# Nanobody substitutions at the interface with a DUF2185 protein

## The starting design

The target is a DUF2185 domain-containing protein from Bacillota, possibly a single domain of it.

Target sequence: MFGKKKVFEDLPNTMVLTTKEVIANKRGILFVSHDADDGMWQFHCGTDVDMEDAMMVALEEIIDFDPAITAIADLPLGWVAWREDITSPWKREEAN

Starting nanobody: EVQLVESGGGLVQPGGSLRLSCAASGRTSDIKIMAWFRQAPGQEREFVAGIRGSTGITLYADSVRGRFTNSRDNSKNTLYLQMNSLRAEDTAVYYCAALVRLYAYSNDPENAMDYWGQGTLVTVSS

This is the structural model for those sequences.
């Protein structure tokens, strides 16, 4: 086994939510939610997204798109993370 | 366990409309996503539309976006698919499916679903 690094505990084939803006239009991920209600992860290019464009994909597709996303792999259930741009550090807080 | 029963399929002319229903029973509180898939003769089963149980957020395949609408009844146990502006290529058996466990055995949404209905045939023909 390779040495330890920050990885998602979720299996790579776990279904997660995103939008076409991220997957098809290649916009950087700026907002992540790990939802307490049902355990779902969400990955978005911001907080003002059109959910008519929502997509369900495997977690590994998100990781393939943005391999550095594992920086927030330990985000607890009920928390969100956001950043101003792809070069900014993540900020984390509990969702209310 | 979860049981899913589809209804509402039939024969319709191009440009017409149909409304499909999927009644869920059993441990329905465990359902995270309810979805519609379809399979045309000689084709692989494909995702059509879905709805997230906790939020009601809808998901659509590009081929049906703007023509099909997902919704739920007040109990959230019946999923509807309103199909408008139907085309010959929409001819398929439509399946209701439910995702209970987020940790799937496959990367494809079809293979991630835990429960399936028996299907309802939609034929679009003049």
């Amino acid at each position: 086994m390779f040495g330890k690094k920050k990885v998602f505990e979720d299996l790579p084939n776990t279904m997660v939510l995103t939008t076409k803006e991220v997957i098809a239009n290649k916009r950087g991920i700026l907002f992540v939610s790990h939802d307490a209600d049902d355990g779902m992860w969400q990955f978005h290019c911001g907080t003002d997204v059109d959910m008519e464009d929502a997509m369900m994909v495997a977690l590994e597709e998100i990781i393939d798109f943005d391999p550095a996303i594992t920086a927030i792999a330990d985000l607890p259930l009920g928390w969100v993370a956001w950043r101003e741009d792809i070069t900014s550090p993540w900020k984390r807080e509990e969702a209310n | 366990e979860v049981q899913l029963v589809e209804s509402g399929g039939g024969l319709v002319q191009p440009g017409g409309s149909l409304r499909l229903s999927c009644a869920a029973s059993g441990r329905t509180s465990d359902i995270k996503i309810m979805a519609w898939f379809r399979q045309a003769p000689g084709q692989e089963r494909e995702f059509v539309a879905g709805i997230r149980g906790s939020t009601g957020i809808t998901l659509y395949a590009d081929s049906v976006r703007g023509r099909f609408t997902n919704s739920r009844d007040n109990s959230k146990n019946t999923l509807y698919l309103q199909m408008n502006s139907l085309r010959a290529e929409d001819t398929a058996v439509y399946y209701c499916a439910a995702l209970v466990r987020l940790y799937a055995y496959s990367n494809d949404p079809e293979n991630a679903m835990d429960y399936w209905g028996q299907g309802t045939l939609v034929t679009v023909s003049s």

All structures and binding effects here are model predictions, and experiments could show otherwise. Numbering is sequential along each chain, not by an antibody scheme.

The binder's CDR2 meets the target's acidic D35 and D38 and the hydrophobic surface around L17 and M51. CDR1 rests on target D38, M40 and M56, while CDR3 follows target L11 to M15 and reaches E60. Framework D62 forms a salt bridge with target K20. Substitutions are always in the binder, and each mutant is built on and compared with the running best.

## The central methionines and CDR2

In R52Y/L99E, the original R52 forms salt bridges with target D35 and D38 and packs against L17 and M40, while L99 touches target M15. Predicted binding is much weaker, with no reliable pose. Removing a positive charge from the aspartates and placing a negative one beside methionine could both contribute.

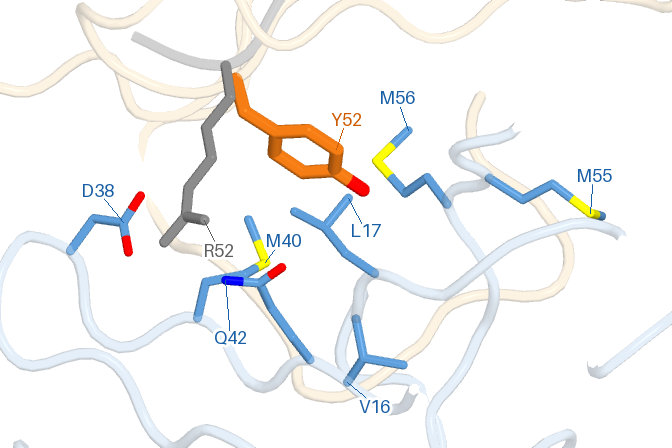
R52Y overlaid on the earlier pose near target L17, D38 and M40, with the old side chain gray, the new one orange and target residues blue. Here and below, any dashes link polar atoms that lie close in one sampled model; a bond that most other predictions lack is treated as absent in the text.

I33V/L99M/P109I changes I33, on target M40 and M56, L99, on M15, and P109, which grazes M15 and M56. Engineered into the running best, the set tightens predicted binding and is carried forward. V33 retains only target M56, which M99 and I109 now also contact, and binder K32 gains a hydrogen bond to the target D38 backbone. Better nonpolar coverage of M56 may help, though no substitution is isolated.

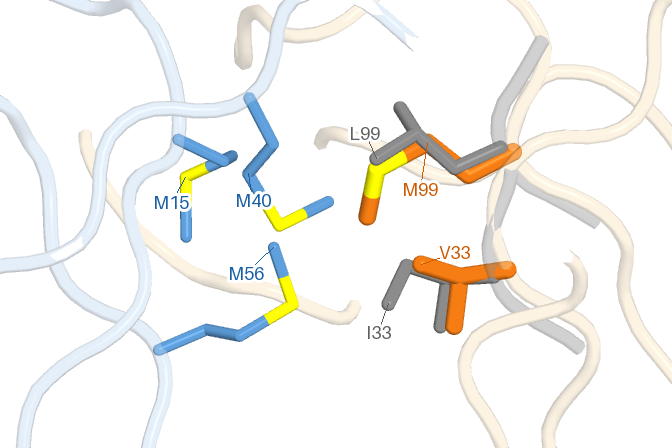
I33V and L99M beside target M15, M40 and M56.

T55S/D108E alters T55, which has no stable target contact, and D108, which brushes target M15. The modeled complex suggests tighter binding, and both are kept. Neither new residue contacts the target steadily, and binder R52 replaces I57 against target L17. The contacts do not clearly explain the gain.

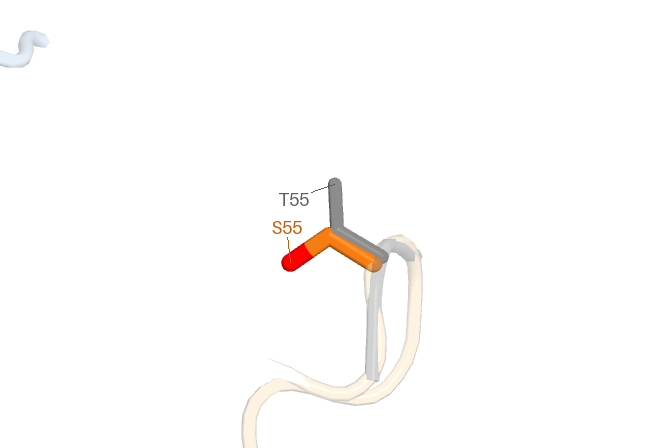
T55S, with no target residue close enough to draw.

## The acidic loop and its neighbors

S54P/I57Y/L59W replaces S54, hydrogen-bonded to target D37 and D38, I57, on M51, and L59, on A54, M55 and M56. Swap these in and the binder ends up much weaker in the model. P54 loses its contacts, Y57 keeps target M51, and W59 loses M55. Proline cannot donate serine's hydrogen bonds, and a new salt bridge from binder R65 to target D53 apparently does not compensate.

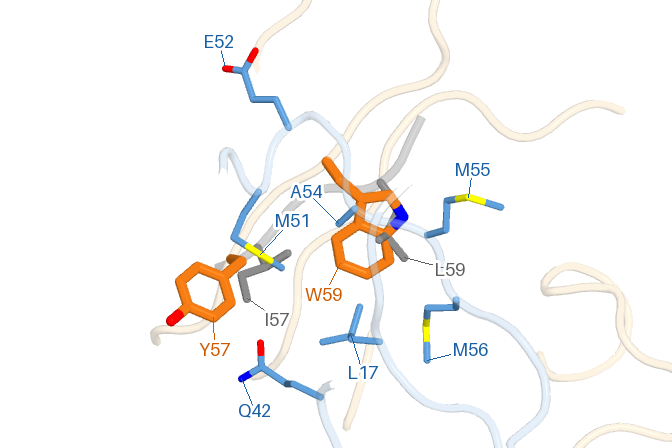
L59W and I57Y near target L17, M51, A54, M55 and M56.

S54R/Y105G/I109R changes the same serine, along with Y105, which grazes target N13, and I109, on M56. Computed binding is far weaker, and no dependable pose emerges. Despite its favorable charge, arginine may be too large at 54, and at 109 it brings charge to a nonpolar surface.

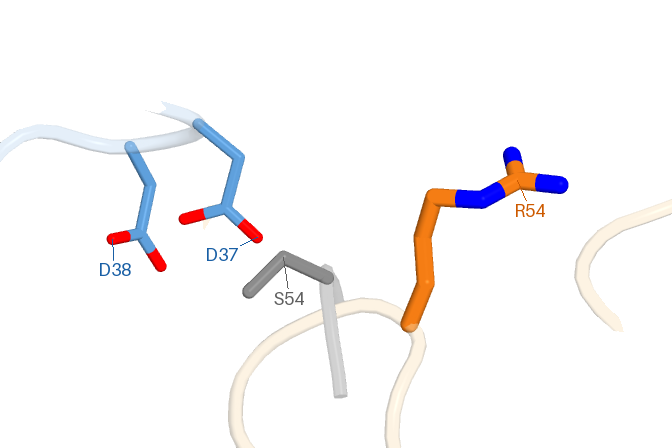
S54R overlaid on the earlier pose beside target D37 and D38.

V33F enlarges a residue lying against target M56. This substitution roughly preserves predicted binding and is not adopted. F33 makes the same contact, so the site seems to accept extra bulk without rewarding it.

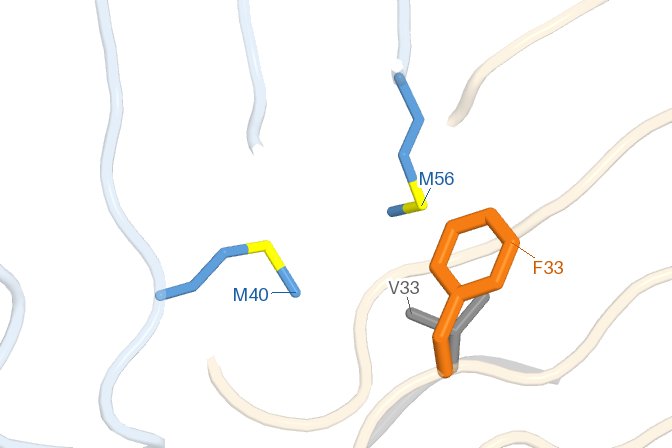
V33F next to target M40 and M56.

R52K replaces the arginine that now pairs with target D35, D37 and D38 and packs against L17 and M40. The model suggests that it loosens binding. K52 keeps the salt bridges and M40 but cedes target L17 to binder I57 and L59, while binder S54 loses its packing on D37 and its bond to D38. Charge alone appears insufficient, and arginine's broad, flat group may help organize the site.

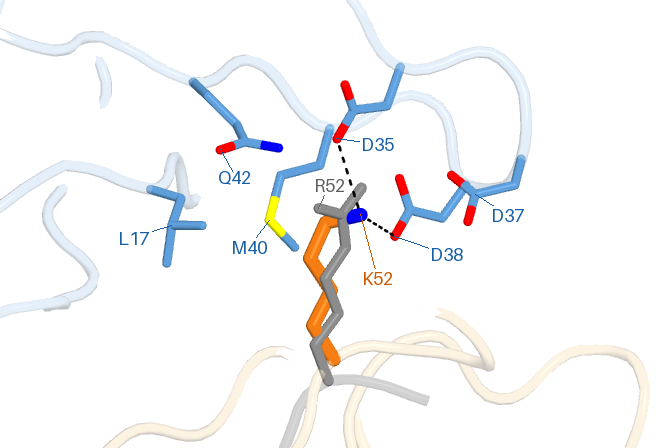
R52K among target L17, D35, D37, D38 and M40.

## Around target N13 and M15

In L102V/A104Q, the original L102 bonds backbone to backbone with target M15 and packs against M40, while A104 hydrogen-bonds through its backbone to N13. With both swapped in, the binder is predicted to be much weaker and has no trustworthy pose. A branch close to the backbone at 102 or added bulk at 104 could disrupt this pairing.

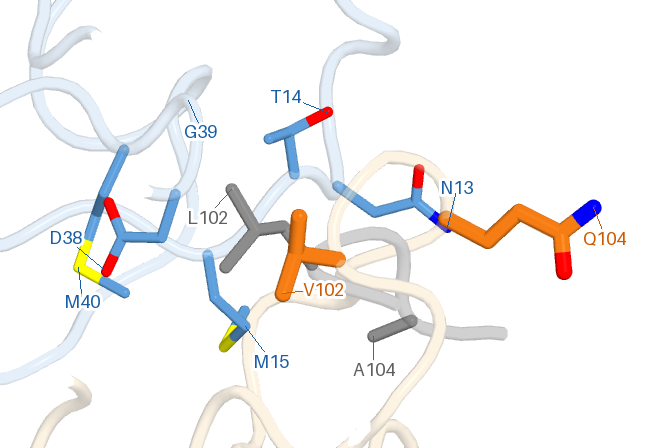
L102V and A104Q overlaid on the earlier pose near target N13, M15 and M40.

V33F/Y103F changes V33, on target M56, and Y103, on L11 and N13. Predicted binding is weaker, although both phenylalanines keep those contacts. Because V33F alone is about neutral, losing the tyrosine hydroxyl is the likelier cause, but the contacts do not show why.

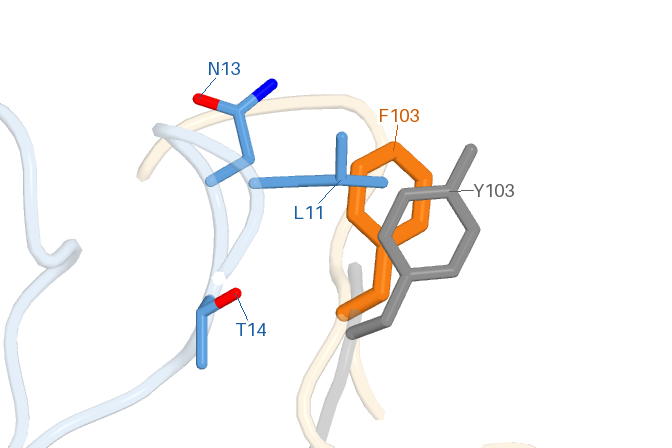
Y103F beside target L11, N13 and T14.

L102I/Y105Q alters L102, on target M15 and M40, and Y105, at the edge of N13. Engineered into the running best, the pair loosens modeled binding. I102 keeps its contacts and adds target T14, while Q105 remains peripheral. Branching at 102 may again matter, though the lost aromatic ring could too.

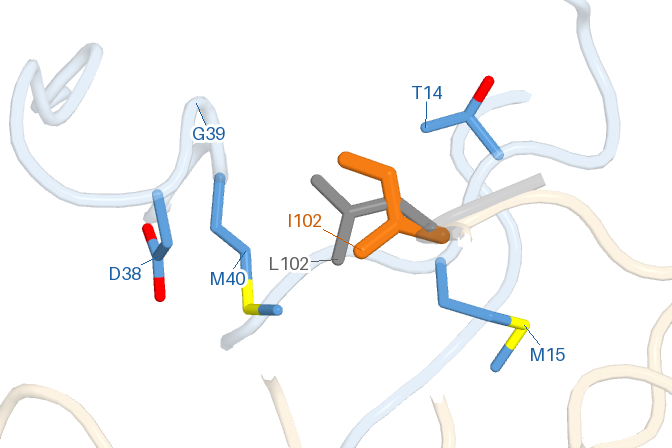
L102I near target T14, M15 and M40.

R52S/T58P/Y103L replaces R52 at the target's aspartates, T58, which brushes M51 and A54, and Y103, on L11 and N13. The model suggests far looser binding and yields no reliable pose. Serine cannot form the salt bridges, a plausible cause, but proline may also distort CDR2 and leucine lacks the ring.

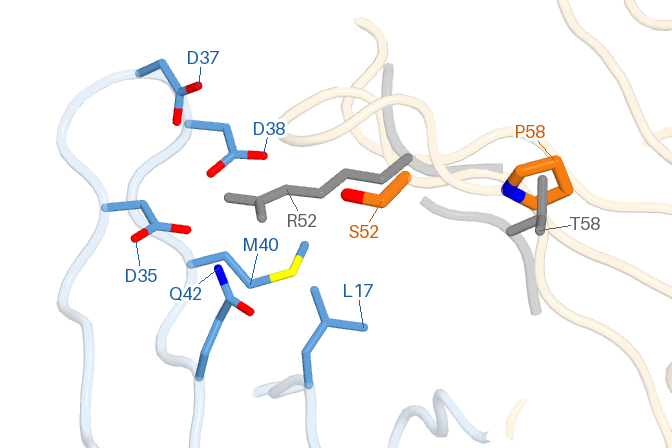
R52S and T58P overlaid on the earlier pose, with target D35, D37, D38 and M40.

A104G removes the methyl group from a residue whose backbone bonds to target N13. Swap it in and the binder ends up stronger in the model, so it is retained. G104 keeps a hydrogen bond to N13, though not the backbone-to-backbone one. Glycine may let the loop settle with less strain.

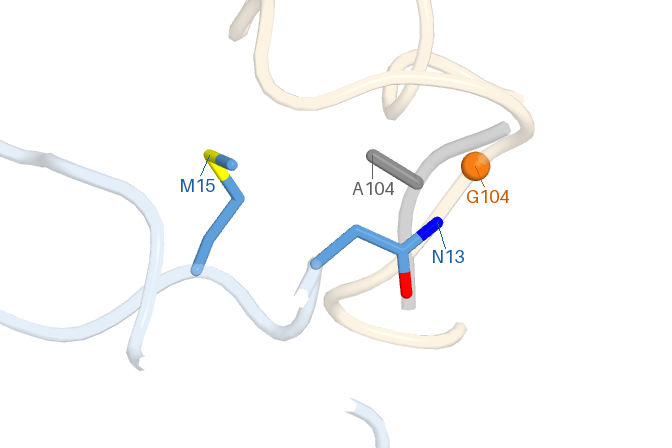
A104G beside target N13 and M15.

G53A/S106G changes G53, which lacks steady target contact, and S106, which grazes target N13. Predicted binding is stronger, and the pair joins the running best. Contacts are unchanged, so the benefit may lie in loop conformation.

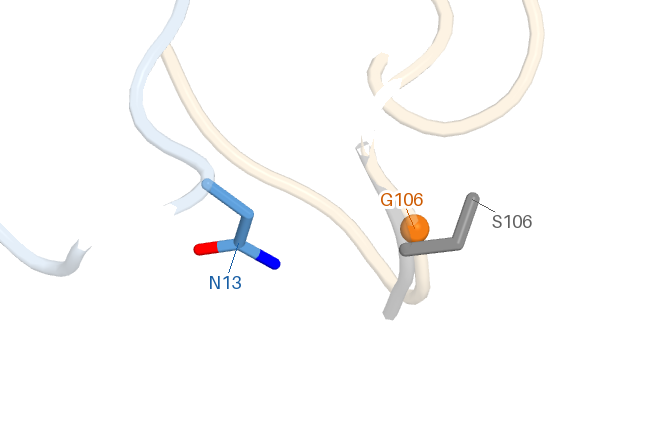
S106G near target N13.

## The flanks of the hydrophobic surface

I57Y/L102Q/E108Y replaces I57, now on target L17 and M51, L102, on M15 and M40, and E108, which brushes M15. Together they greatly loosen predicted binding, leaving no dependable pose. Polar glutamine probably suits M40 poorly, and either tyrosine could crowd the interface.

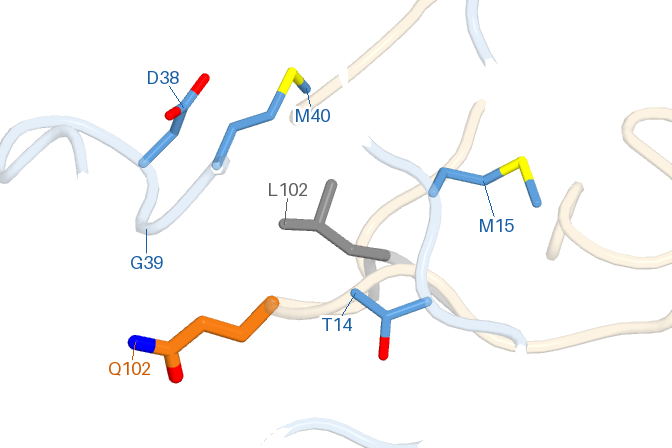
L102Q overlaid on the earlier pose near target T14, M15 and M40.

I57L/I109K changes I57, on target L17 and M51, and I109, on M15 and M56. The modeled complex suggests much looser binding. L57 keeps its contacts and adds target A54, whereas K109 loses M15 but still touches M56 and bonds to its backbone. Charge among the methionines is the likelier liability, although it is not tested alone.

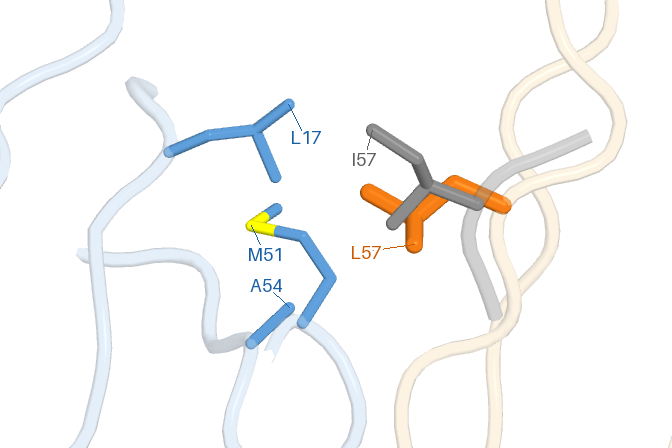
I57L beside target L17, M51 and A54.

G104S/Y105E/N107F alters G104, bonded to target N13, Y105, at its edge, and N107, which rests on A58 and hydrogen-bonds to E60. With these swapped in, the binder is predicted to be far weaker, without a reliable pose. Phenylalanine cannot keep the E60 bond, glutamate adds charge near an acidic target, and serine may restrict the loop.

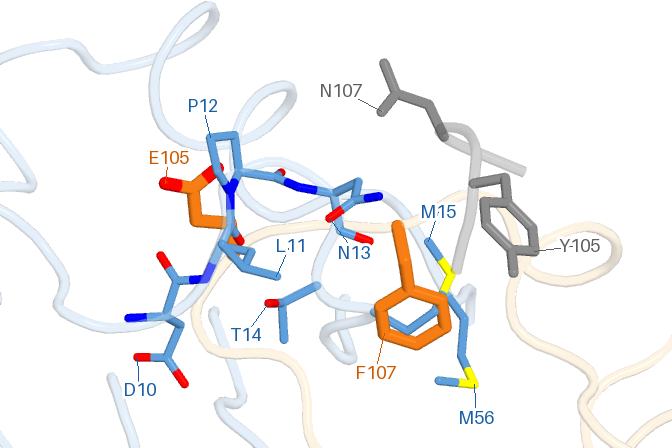
N107F and Y105E overlaid on the earlier pose near target D10, N13 and M15.

S54A/I57V/Y103W replaces S54, bonded to target D37 and D38, I57, on L17 and M51, and Y103, on L11 and N13. Computed binding is much weaker. Binder A54 only grazes target D37, V57 loses steady contact, W103 trades L11 for T14, and R52 loses its D37 salt bridge. The smaller CDR2 side chains probably give up both polar and nonpolar grip.

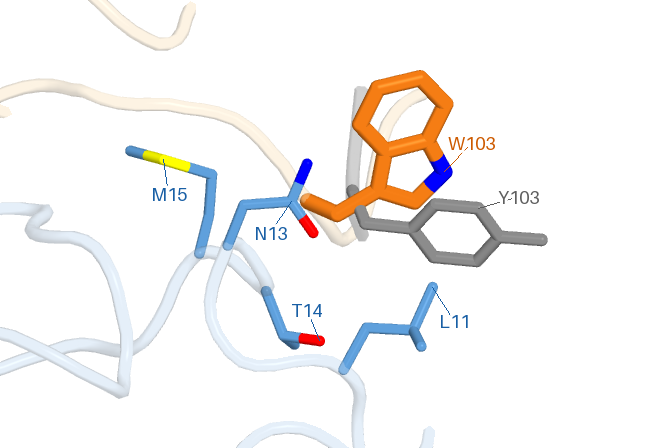
Y103W beside target L11, N13 and T14.

N107I/A112V changes N107, on target A58 and E60, and A112, on M15. In the running best, the pair greatly loosens predicted binding, and no credible pose remains. Isoleucine cannot supply the bond to E60, and valine may crowd M15.

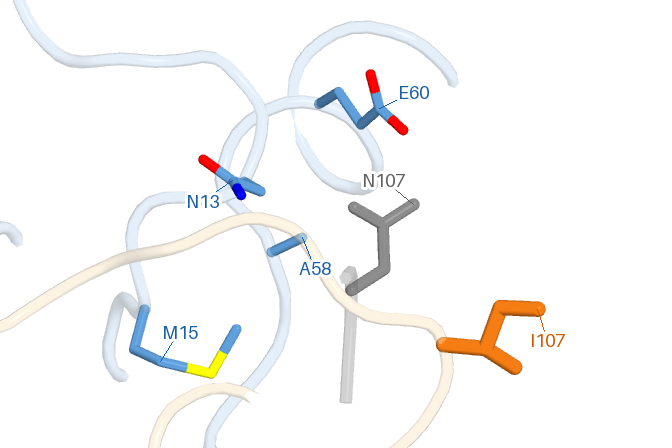
N107I overlaid on the earlier pose near target A58 and E60.

## The resulting interface

The best design overall carries I33V/G53A/T55S/L99M/A104G/S106G/D108E/P109I. It is predicted to bind far better than the starting design, with a confidently modeled interface.

Final sequence: EVQLVESGGGLVQPGGSLRLSCAASGRTSDIKVMAWFRQAPGQEREFVAGIRASSGITLYADSVRGRFTNSRDNSKNTLYLQMNSLRAEDTAVYYCAAMVRLYGYGNEIENAMDYWGQGTLVTVSS

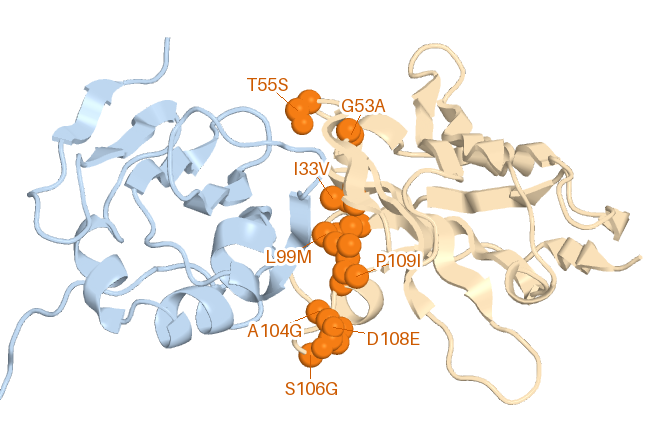
The final complex, with the target pale blue, the binder pale orange and side chains that differ from the start as orange spheres.

The predictions favor arginine at binder position 52, supported by serine at 54, against the target's D35, D37 and D38. The target's methionine-rich surface suits nonpolar side chains: valine at 33, isoleucine at 57 and 109, leucine at 59 and 102, methionine at 99 and alanine at 112. Along target L11 to M15, the model prefers tyrosine at 103, glycine at 104 and backbone pairing from 102. Asparagine at 107 supplies a hydrogen bond to target E60.

The predictions argue against charges beside the methionines, removal of the hydrogen-bonding groups at 54 and 107, and even conservative replacement of R52 or Y103. Only R52K, V33F and A104G are tested alone, so the other preferences are inferred from combinations.